Side-chain replacements in a minibinder against RadC

An arginine on a helix of the DNA repair protein RadC, from Thermodesulfobacteriota, offers a long, positively charged side chain beside a patch of alanines and valines. A 63-residue minibinder is modelled against this site. All structures and binding effects here are computed, and none is measured.

Target sequence, possibly a single domain: MGGARGQDPGQPLKAHPGTGHRQRLREKFLDHGLGKFTDEEVLELLLTLATPRRDCKQQARALLKALGSLRGVLEAAPKLLGAVPGVGPKNILGLKLVPAVARRYLEDRLLTMGRLGDGPELADYLLFSMAPLTQEVFRVFLLDAQRRVRATEDLFSGTLDQAVVYPREVVARALAAGAAALICAHNHPGGESTPSAADRDITRQLYHACRGVSLELVDHLVVGREGIYSFAQTGELKAWAVERQSWNI

Starting binder: MSPLFIYEPDPNDPNAEAKALEAMKAYLKEKGGSEEDIKDLEANVDKYMLKHKGVYLFFFTIR

Co-folded model of the target and the binder:
Amino acid sequence: MGGARGQDPGQPLKAHPGTGHRQRLREKFLDHGLGKFTDEEVLELLLTLATPRRDCKQQARALLKALGSLRGVLEAAPKLLGAVPGVGPKNILGLKLVPAVARRYLEDRLLTMGRLGDGPELADYLLFSMAPLTQEVFRVFLLDAQRRVRATEDLFSGTLDQAVVYPREVVARALAAGAAALICAHNHPGGESTPSAADRDITRQLYHACRGVSLELVDHLVVGREGIYSFAQTGELKAWAVERQSWNI
Amino acid sequence: MSPLFIYEPDPNDPNAEAKALEAMKAYLKEKGGSEEDIKDLEANVDKYMLKHKGVYLFFFTIR
Repeated sequence: MGGARGQDPGQPLKAHPGTGHRQRLREKFLDHGLGKFTDEEVLELLLTLATPRRDCKQQARALLKALGSLRGVLEAAPKLLGAVPGVGPKNILGLKLVPAVARRYLEDRLLTMGRLGDGPELADYLLFSMAPLTQEVFRVFLLDAQRRVRATEDLFSGTLDQAVVYPREVVARALAAGAAALICAHNHPGGESTPSAADRDITRQLYHACRGVSLELVDHLVVGREGIYSFAQTGELKAWAVERQSWNI
Repeated sequence: MSPLFIYEPDPNDPNAEAKALEAMKAYLKEKGGSEEDIKDLEANVDKYMLKHKGVYLFFFTIR
């Protein structure tokens, strides 16, 4: 095992002012996390991972100036990132990897957390993973009898004002997986979380179809840019429960 | 309007599926379905129907 060599106290050349800066950022993170970091320091640390032998402070500043915030940088399309001077393909990969890994982490947390409660975990995952999407996606969460999330699946996507959703396929997939309950979610690329008339009609049909086969529709969540609409929280699912006796069942 | 039809037969009825289809066809006509809708339903039953534990669900949109 080779010993570390310390720097000779009498070294004839002075270190450049930035020589220890990257090391100090790494140590700050490892010791204290990111809570004491500015957005610029977070980006600087991230960029350093792809270009470890160079000072990335100017690129971090340029990214923030161009894209407004840490969130703006991490959500930006690769084309916009590449337009920033000094930001090349390795940096773009590193920046885009962060939200991608975070999405996988949040999904894994849902799949391993046990009973899905009233906490923020589902809403956080939905806002993170669906609000930025440029196409409508219809996602289902398949739950067991103890309300554990066992699978997530994106069943439909489209470019139209409303997604083409086939309720038969939603119910069929849930039954094939042996689910006891399901949660549905879809996003509005235009940003508003208010459901359309078509969204409401499909949700009502799903509610009654699920009840018909002893599958519980727990909720349908509509994901906007900054918020979520819940059919359960607005009382619509409860209203449809009474309606069943006067429906074609 | 997106009609959903649920048929729960007598569990001992050997003709349950045939009766479910006829009931759905009658329902579709009542809701304004055309003869073309009826033909589509008959030709493509598996596209519009689910069976689960003896219960028949029919998903059909009249357009």

Residues numbered up to 63 belong to the binder, and all higher numbers to the target. Each variant is compared with the parent sequence, the best design up to that point.

1. The variant has glutamine in place of Ser2 and tyrosine in place of Ile6, both in the first strand. Ser2 makes a backbone hydrogen bond to Gln205, and Ile6 rests against Ile249. Predicted binding is greatly reduced. No reliable placement emerges, so the cause is unclear, though either larger side chain might crowd the strand.

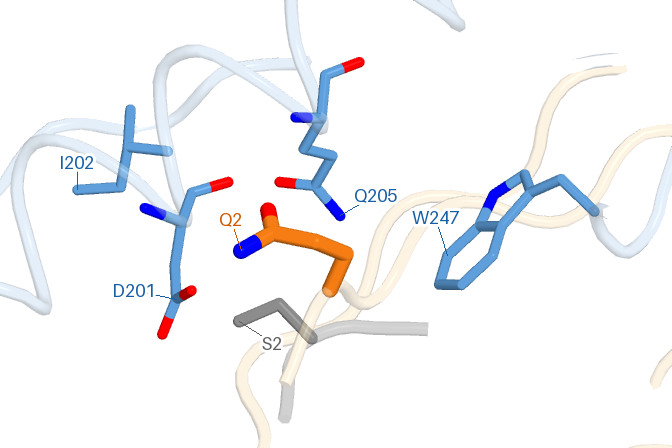
Glutamine in place of Ser2, overlaid on the parent pose near Asp201 and Gln205, with the old side chain gray, the new one orange and target residues blue. Dashes in these pictures mark polar contacts in a single prediction; the text goes by what most predictions agree on, which may be fewer bonds.

2. Threonine goes in place of Pro3, whose backbone hydrogen-bonds to Gln205, and tryptophan in place of Phe60, which has no steady target contact. The pair is computed to be favorable and enters the parent sequence. Thr3 keeps the bond, Trp60 grazes Gln205, and Ser2 takes over from Leu4 in lying against that glutamine. Threonine suits strands better than proline does, which may help, but the two replacements are not separated.

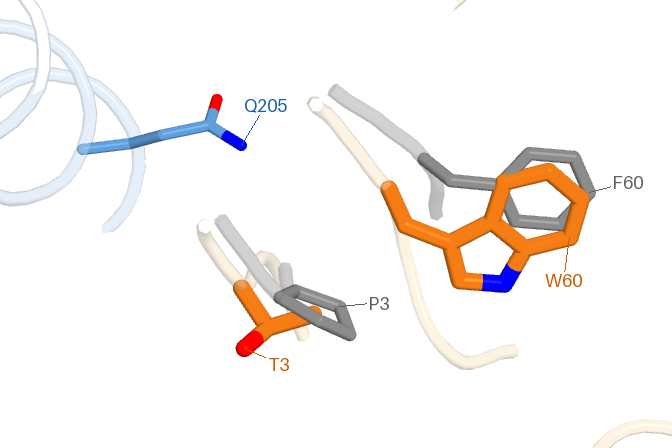
Threonine in place of Pro3 and tryptophan in place of Phe60, with Gln205.

3. This variant carries methionine in place of Tyr27, a helix residue that brushes Ile249, and leucine in place of Asp46, a loop residue with a backbone hydrogen bond to Arg168. Predicted affinity falls. Leu46 keeps the bond, while Met27 has no lasting target contact. Losing the aromatic ring or the negative charge near the arginine could be responsible.

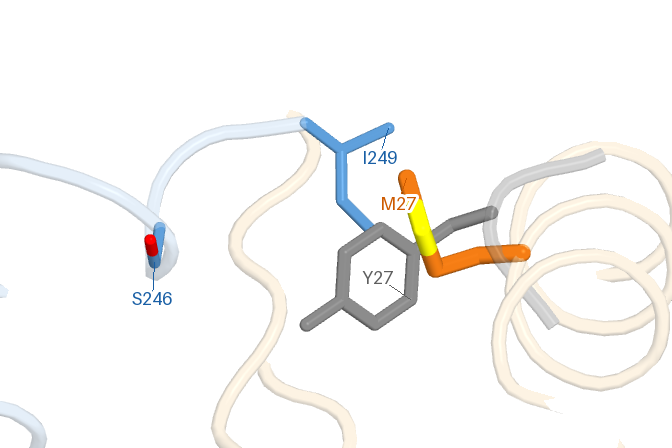
Methionine in place of Tyr27, with Ser246 and Ile249.

4. Methionine in place of Tyr27 is now paired with leucine in place of Glu8, in the first strand. The old residues lightly touch Ile249 and Trp247, respectively. The combination is predicted to be strongly deleterious. Leu8 settles against Ile249, and Met27 again lacks a steady contact. The new hydrophobic contact is evidently not enough, and the contacts do not explain so large a loss.

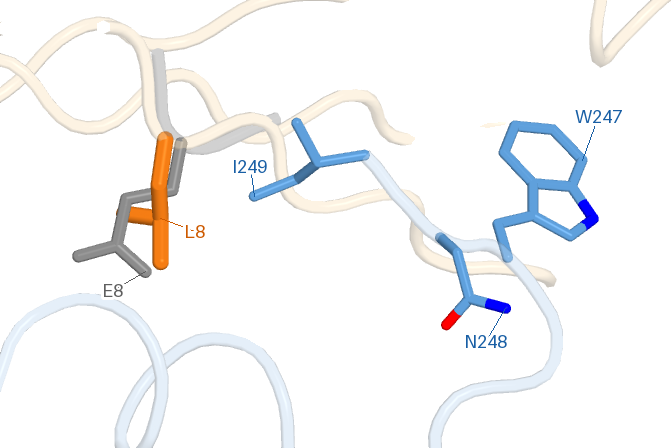
Leucine in place of Glu8, with Trp247, Asn248 and Ile249.

5. The replacements are tyrosine in place of Thr3, threonine in place of Leu4 and glutamate in place of Phe59. Thr3 bonds to Gln205, Leu4 lies against His208 and Ala209, and Phe59, in the third strand, covers Pro167, Arg168, Gln205 and Ala209. Predicted affinity falls sharply. The model cannot place the binder with confidence, plausibly because two hydrophobic contact residues become polar at once.

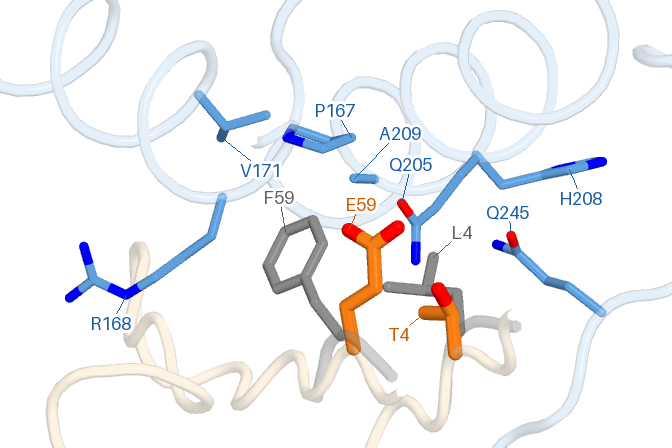
Glutamate in place of Phe59 and threonine in place of Leu4, overlaid on the parent pose near Pro167, Arg168, His208 and Ala209.

6. The variant has tryptophan in place of Tyr27, at the edge of Ile249, and glutamate in place of Asp46, whose backbone bonds to Arg168. Together they are expected to enhance affinity, and both are carried forward. Trp27 skims Asn248, and Glu46 preserves the bond. The contacts change too little to explain the gain, although this pair, unlike that of variant 3, retains both ring and charge.

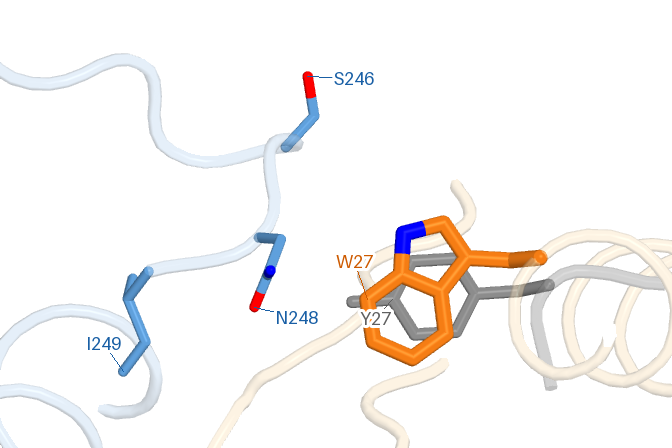
Tryptophan in place of Tyr27, with Ser246, Asn248 and Ile249.

7. Tryptophan goes in place of His52 in the second strand, and alanine in place of Val55 in the third. His52 sits against Leu175 and Val213, while Val55 just reaches Gly212. The result is computed to be highly unfavorable. No dependable binding arrangement is found. The indole may be too large here, or alanine may weaken the strand.

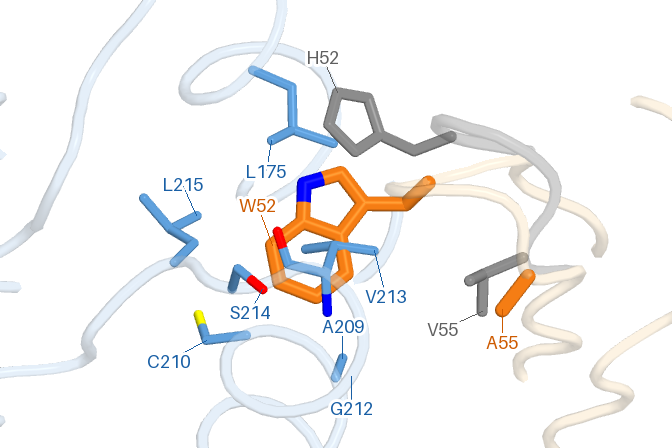
Tryptophan in place of His52 and alanine in place of Val55, overlaid on the parent pose near Leu175, Gly212 and Val213.

8. This variant has serine in place of Met1, which grazes Asp201, and valine in place of Leu50, a second-strand residue touching Arg168, Val171 and Ala172. Predicted binding is essentially unchanged, and the parent sequence stays. Ser1 still grazes Asp201. Val50 keeps only Arg168, but Phe59 gains Val171, perhaps compensating for the shorter side chain.

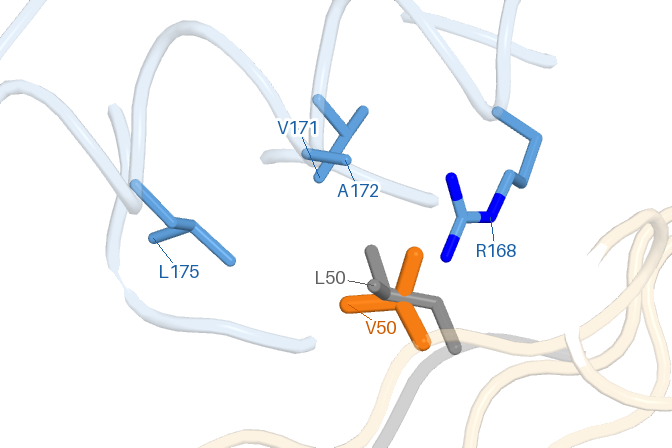
Valine in place of Leu50, with Arg168, Val171 and Ala172.

9. Tyrosine in place of Leu50 accompanies tryptophan in place of His52. Between them, the old residues cover Arg168, Val171, Ala172, Leu175 and Val213. The pair is expected to reduce affinity greatly. The binder's position becomes uncertain, as in the earlier Trp52 variant. This suggests limited room beneath the second strand, though neither replacement is tested alone.

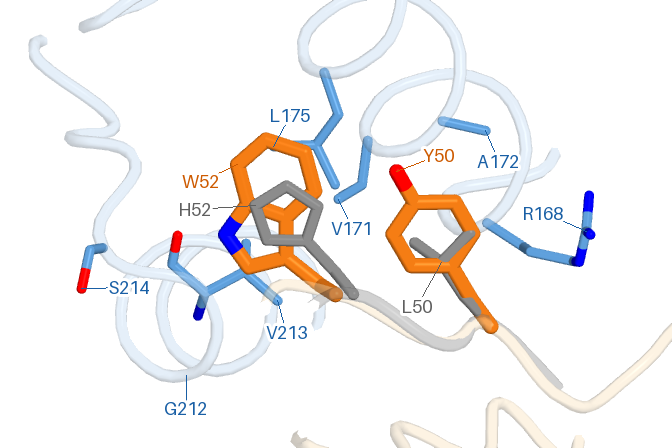
Tryptophan in place of His52 and tyrosine in place of Leu50, overlaid on the parent pose near Arg168, Ala172, Leu175 and Val213.

10. The variant has threonine in place of Ile6 and histidine in place of Phe59. Ile6 now has only light contact with His208, Gly212, Gln245 and Ser246, while Phe59 spans Pro167, Arg168, Gln205 and Ala209. Predicted binding is much reduced. No trustworthy complex results. Histidine is aromatic but smaller and more polar, so it may cover this patch poorly, and Thr6 could also contribute.

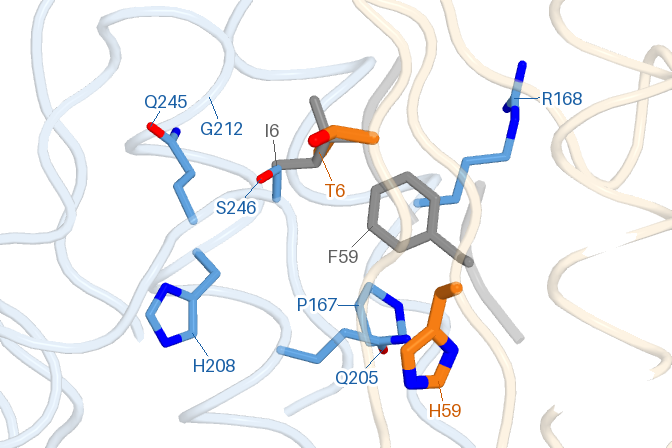
Histidine in place of Phe59 and threonine in place of Ile6, overlaid on the parent pose near Pro167, Arg168, His208 and Gly212.

11. Glutamate goes in place of Lys47, a loop residue brushing Arg168, and tyrosine in place of Trp60, which brushes Gln205. The variant is predicted to be deleterious. Glu47 forms no salt bridge and still only grazes the arginine. Tyr60 has no steady contact, and Ser2 loses its hydrogen bonds to Asp201 and its contact with Gln205. A loosened first strand may account for the decline.

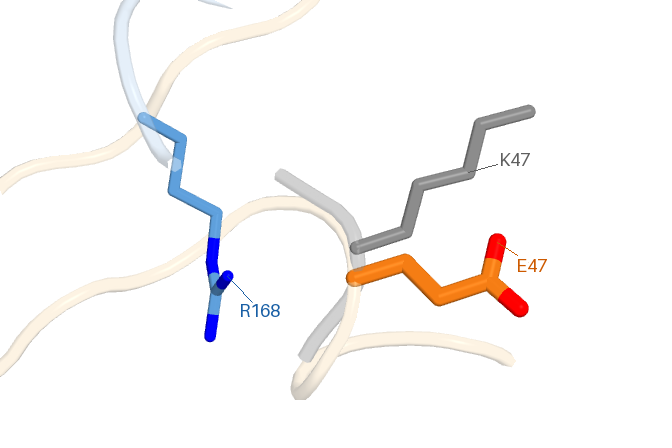
Glutamate in place of Lys47, with Arg168.

12. The replacements are proline in place of Ser2, glycine in place of Pro9 and valine in place of Leu50. Ser2 hydrogen-bonds to Asp201 and touches Gln205, Pro9 lies in a loop without steady target contact, and Leu50 meets Arg168, Val171 and Ala172. Predicted affinity rises, and all three join the parent sequence. Pro2 gives up the hydrogen bonds but rests on Asp201 and Gln205, while Gly9 makes no steady contact. Val50 touches Arg168 and Ala172, Phe59 gains Val171, and Val55 gains Val213. A closer nonpolar fit may explain the gain. Val50 was part of a neutral pair in variant 8, so it may not be the main cause.

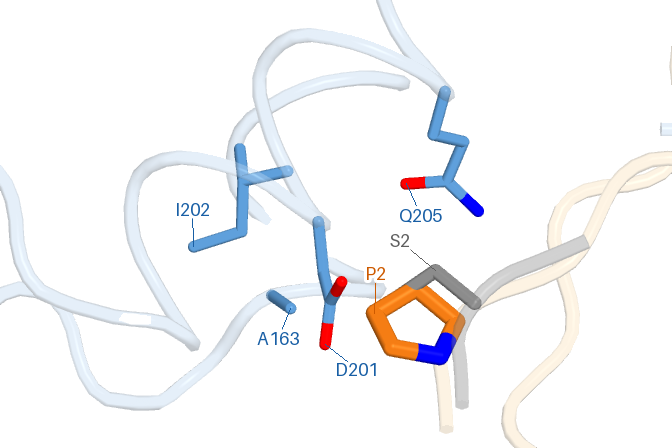
Proline in place of Ser2, with Asp201, Ile202 and Gln205.

13. This variant carries leucine in place of Tyr48, a loop residue lying on Val164, and lysine in place of Leu57, which contacts Ala209 and Val213 from the third strand. The pair is computed to be very unfavorable. The model finds no convincing placement. Burying a charge against alanine and valine is a likely cost, and losing the tyrosine ring may add to it.

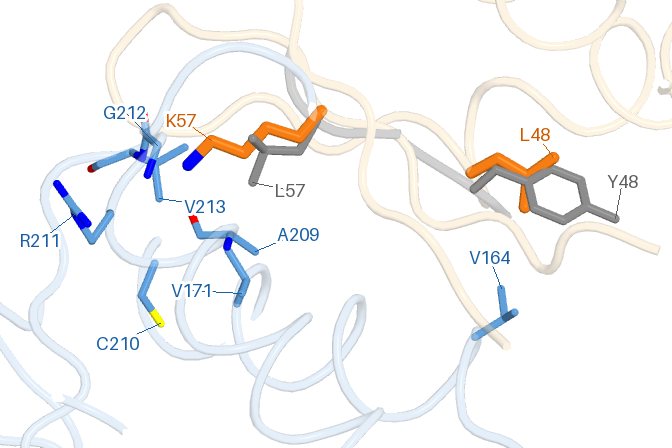
Lysine in place of Leu57 and leucine in place of Tyr48, overlaid on the parent pose near Val164, Ala209 and Val213.

14. Tyrosine goes in place of Met49, whose backbone bonds to Arg168, and aspartate in place of Phe59, which covers Pro167, Arg168, Val171, Gln205 and Ala209. Predicted affinity drops steeply. The binder shifts, and Asp59 lies against Tyr166 and Arg168, forming a salt bridge with the arginine and a hydrogen bond to its backbone. Tyr49 only grazes Arg168. Met1 gains Ala198, Asp201 and Ile202, but Pro2 loses its contacts and Thr3 its bond to Gln205. The new ion pair apparently cannot repay the lost ring and hydrogen bonds.

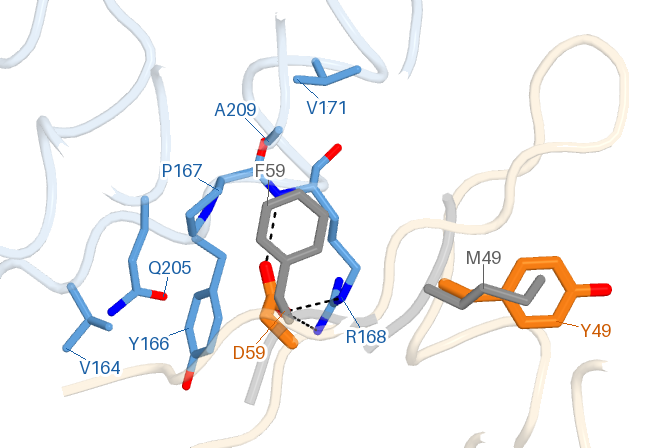
Aspartate in place of Phe59 and tyrosine in place of Met49, with Tyr166, Pro167, Arg168 and Val171.

15. Aspartate in place of Phe59 is combined with glutamate in place of Lys47. Phe59 spans the same five target residues, and Lys47 lightly touches Arg168. Predicted binding is severely reduced. The binder has no well-defined position, suggesting that extra negative charge near the arginine cannot substitute for nonpolar coverage.

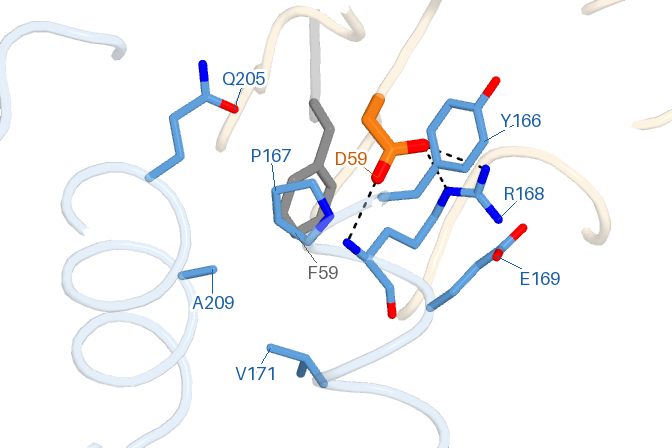
Aspartate in place of Phe59, with Pro167, Arg168, Val171 and Ala209.

The best design is variant 12, which also carries the replacements of variants 2 and 6. Its predicted binding is greatly improved over the start, and its interface is modelled with confidence.

Final binder: MPTLFIYEGDPNDPNAEAKALEAMKAWLKEKGGSEEDIKDLEANVEKYMVKHKGVYLFFWTIR

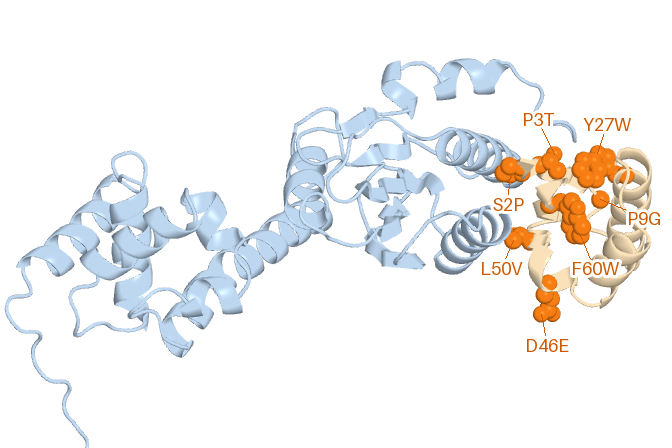
The final complex, with the target pale blue, the binder pale orange and side chains that differ from the start as orange spheres.

The predictions favor a mostly nonpolar sheet laid across the target's helices. Phe59 makes the broadest contact, from Pro167 and Arg168 to Ala209. Aliphatic Leu4, Val55 and Leu57 cover His208, Ala209 and Val213, and Tyr48 covers Val164. Position 50 accepts leucine or valine against Arg168 and Ala172, and His52 fits beside Leu175 and Val213. The hydrogen bonds come from the binder's backbone, with Thr3 reaching Gln205 and Glu46 and Met49 reaching Arg168. At the margins, the favored combination has proline at 2, tryptophan at 27 and 60, and an acidic residue at 46.

Because the replacements come in groups, each single preference is an inference. The predictions disfavor variants with polar or charged side chains at 4, 57 or 59, bulky aromatics at 50 or 52, or methionine at 27. Above all, they argue against trading the Phe59 ring for a charge aimed at Arg168.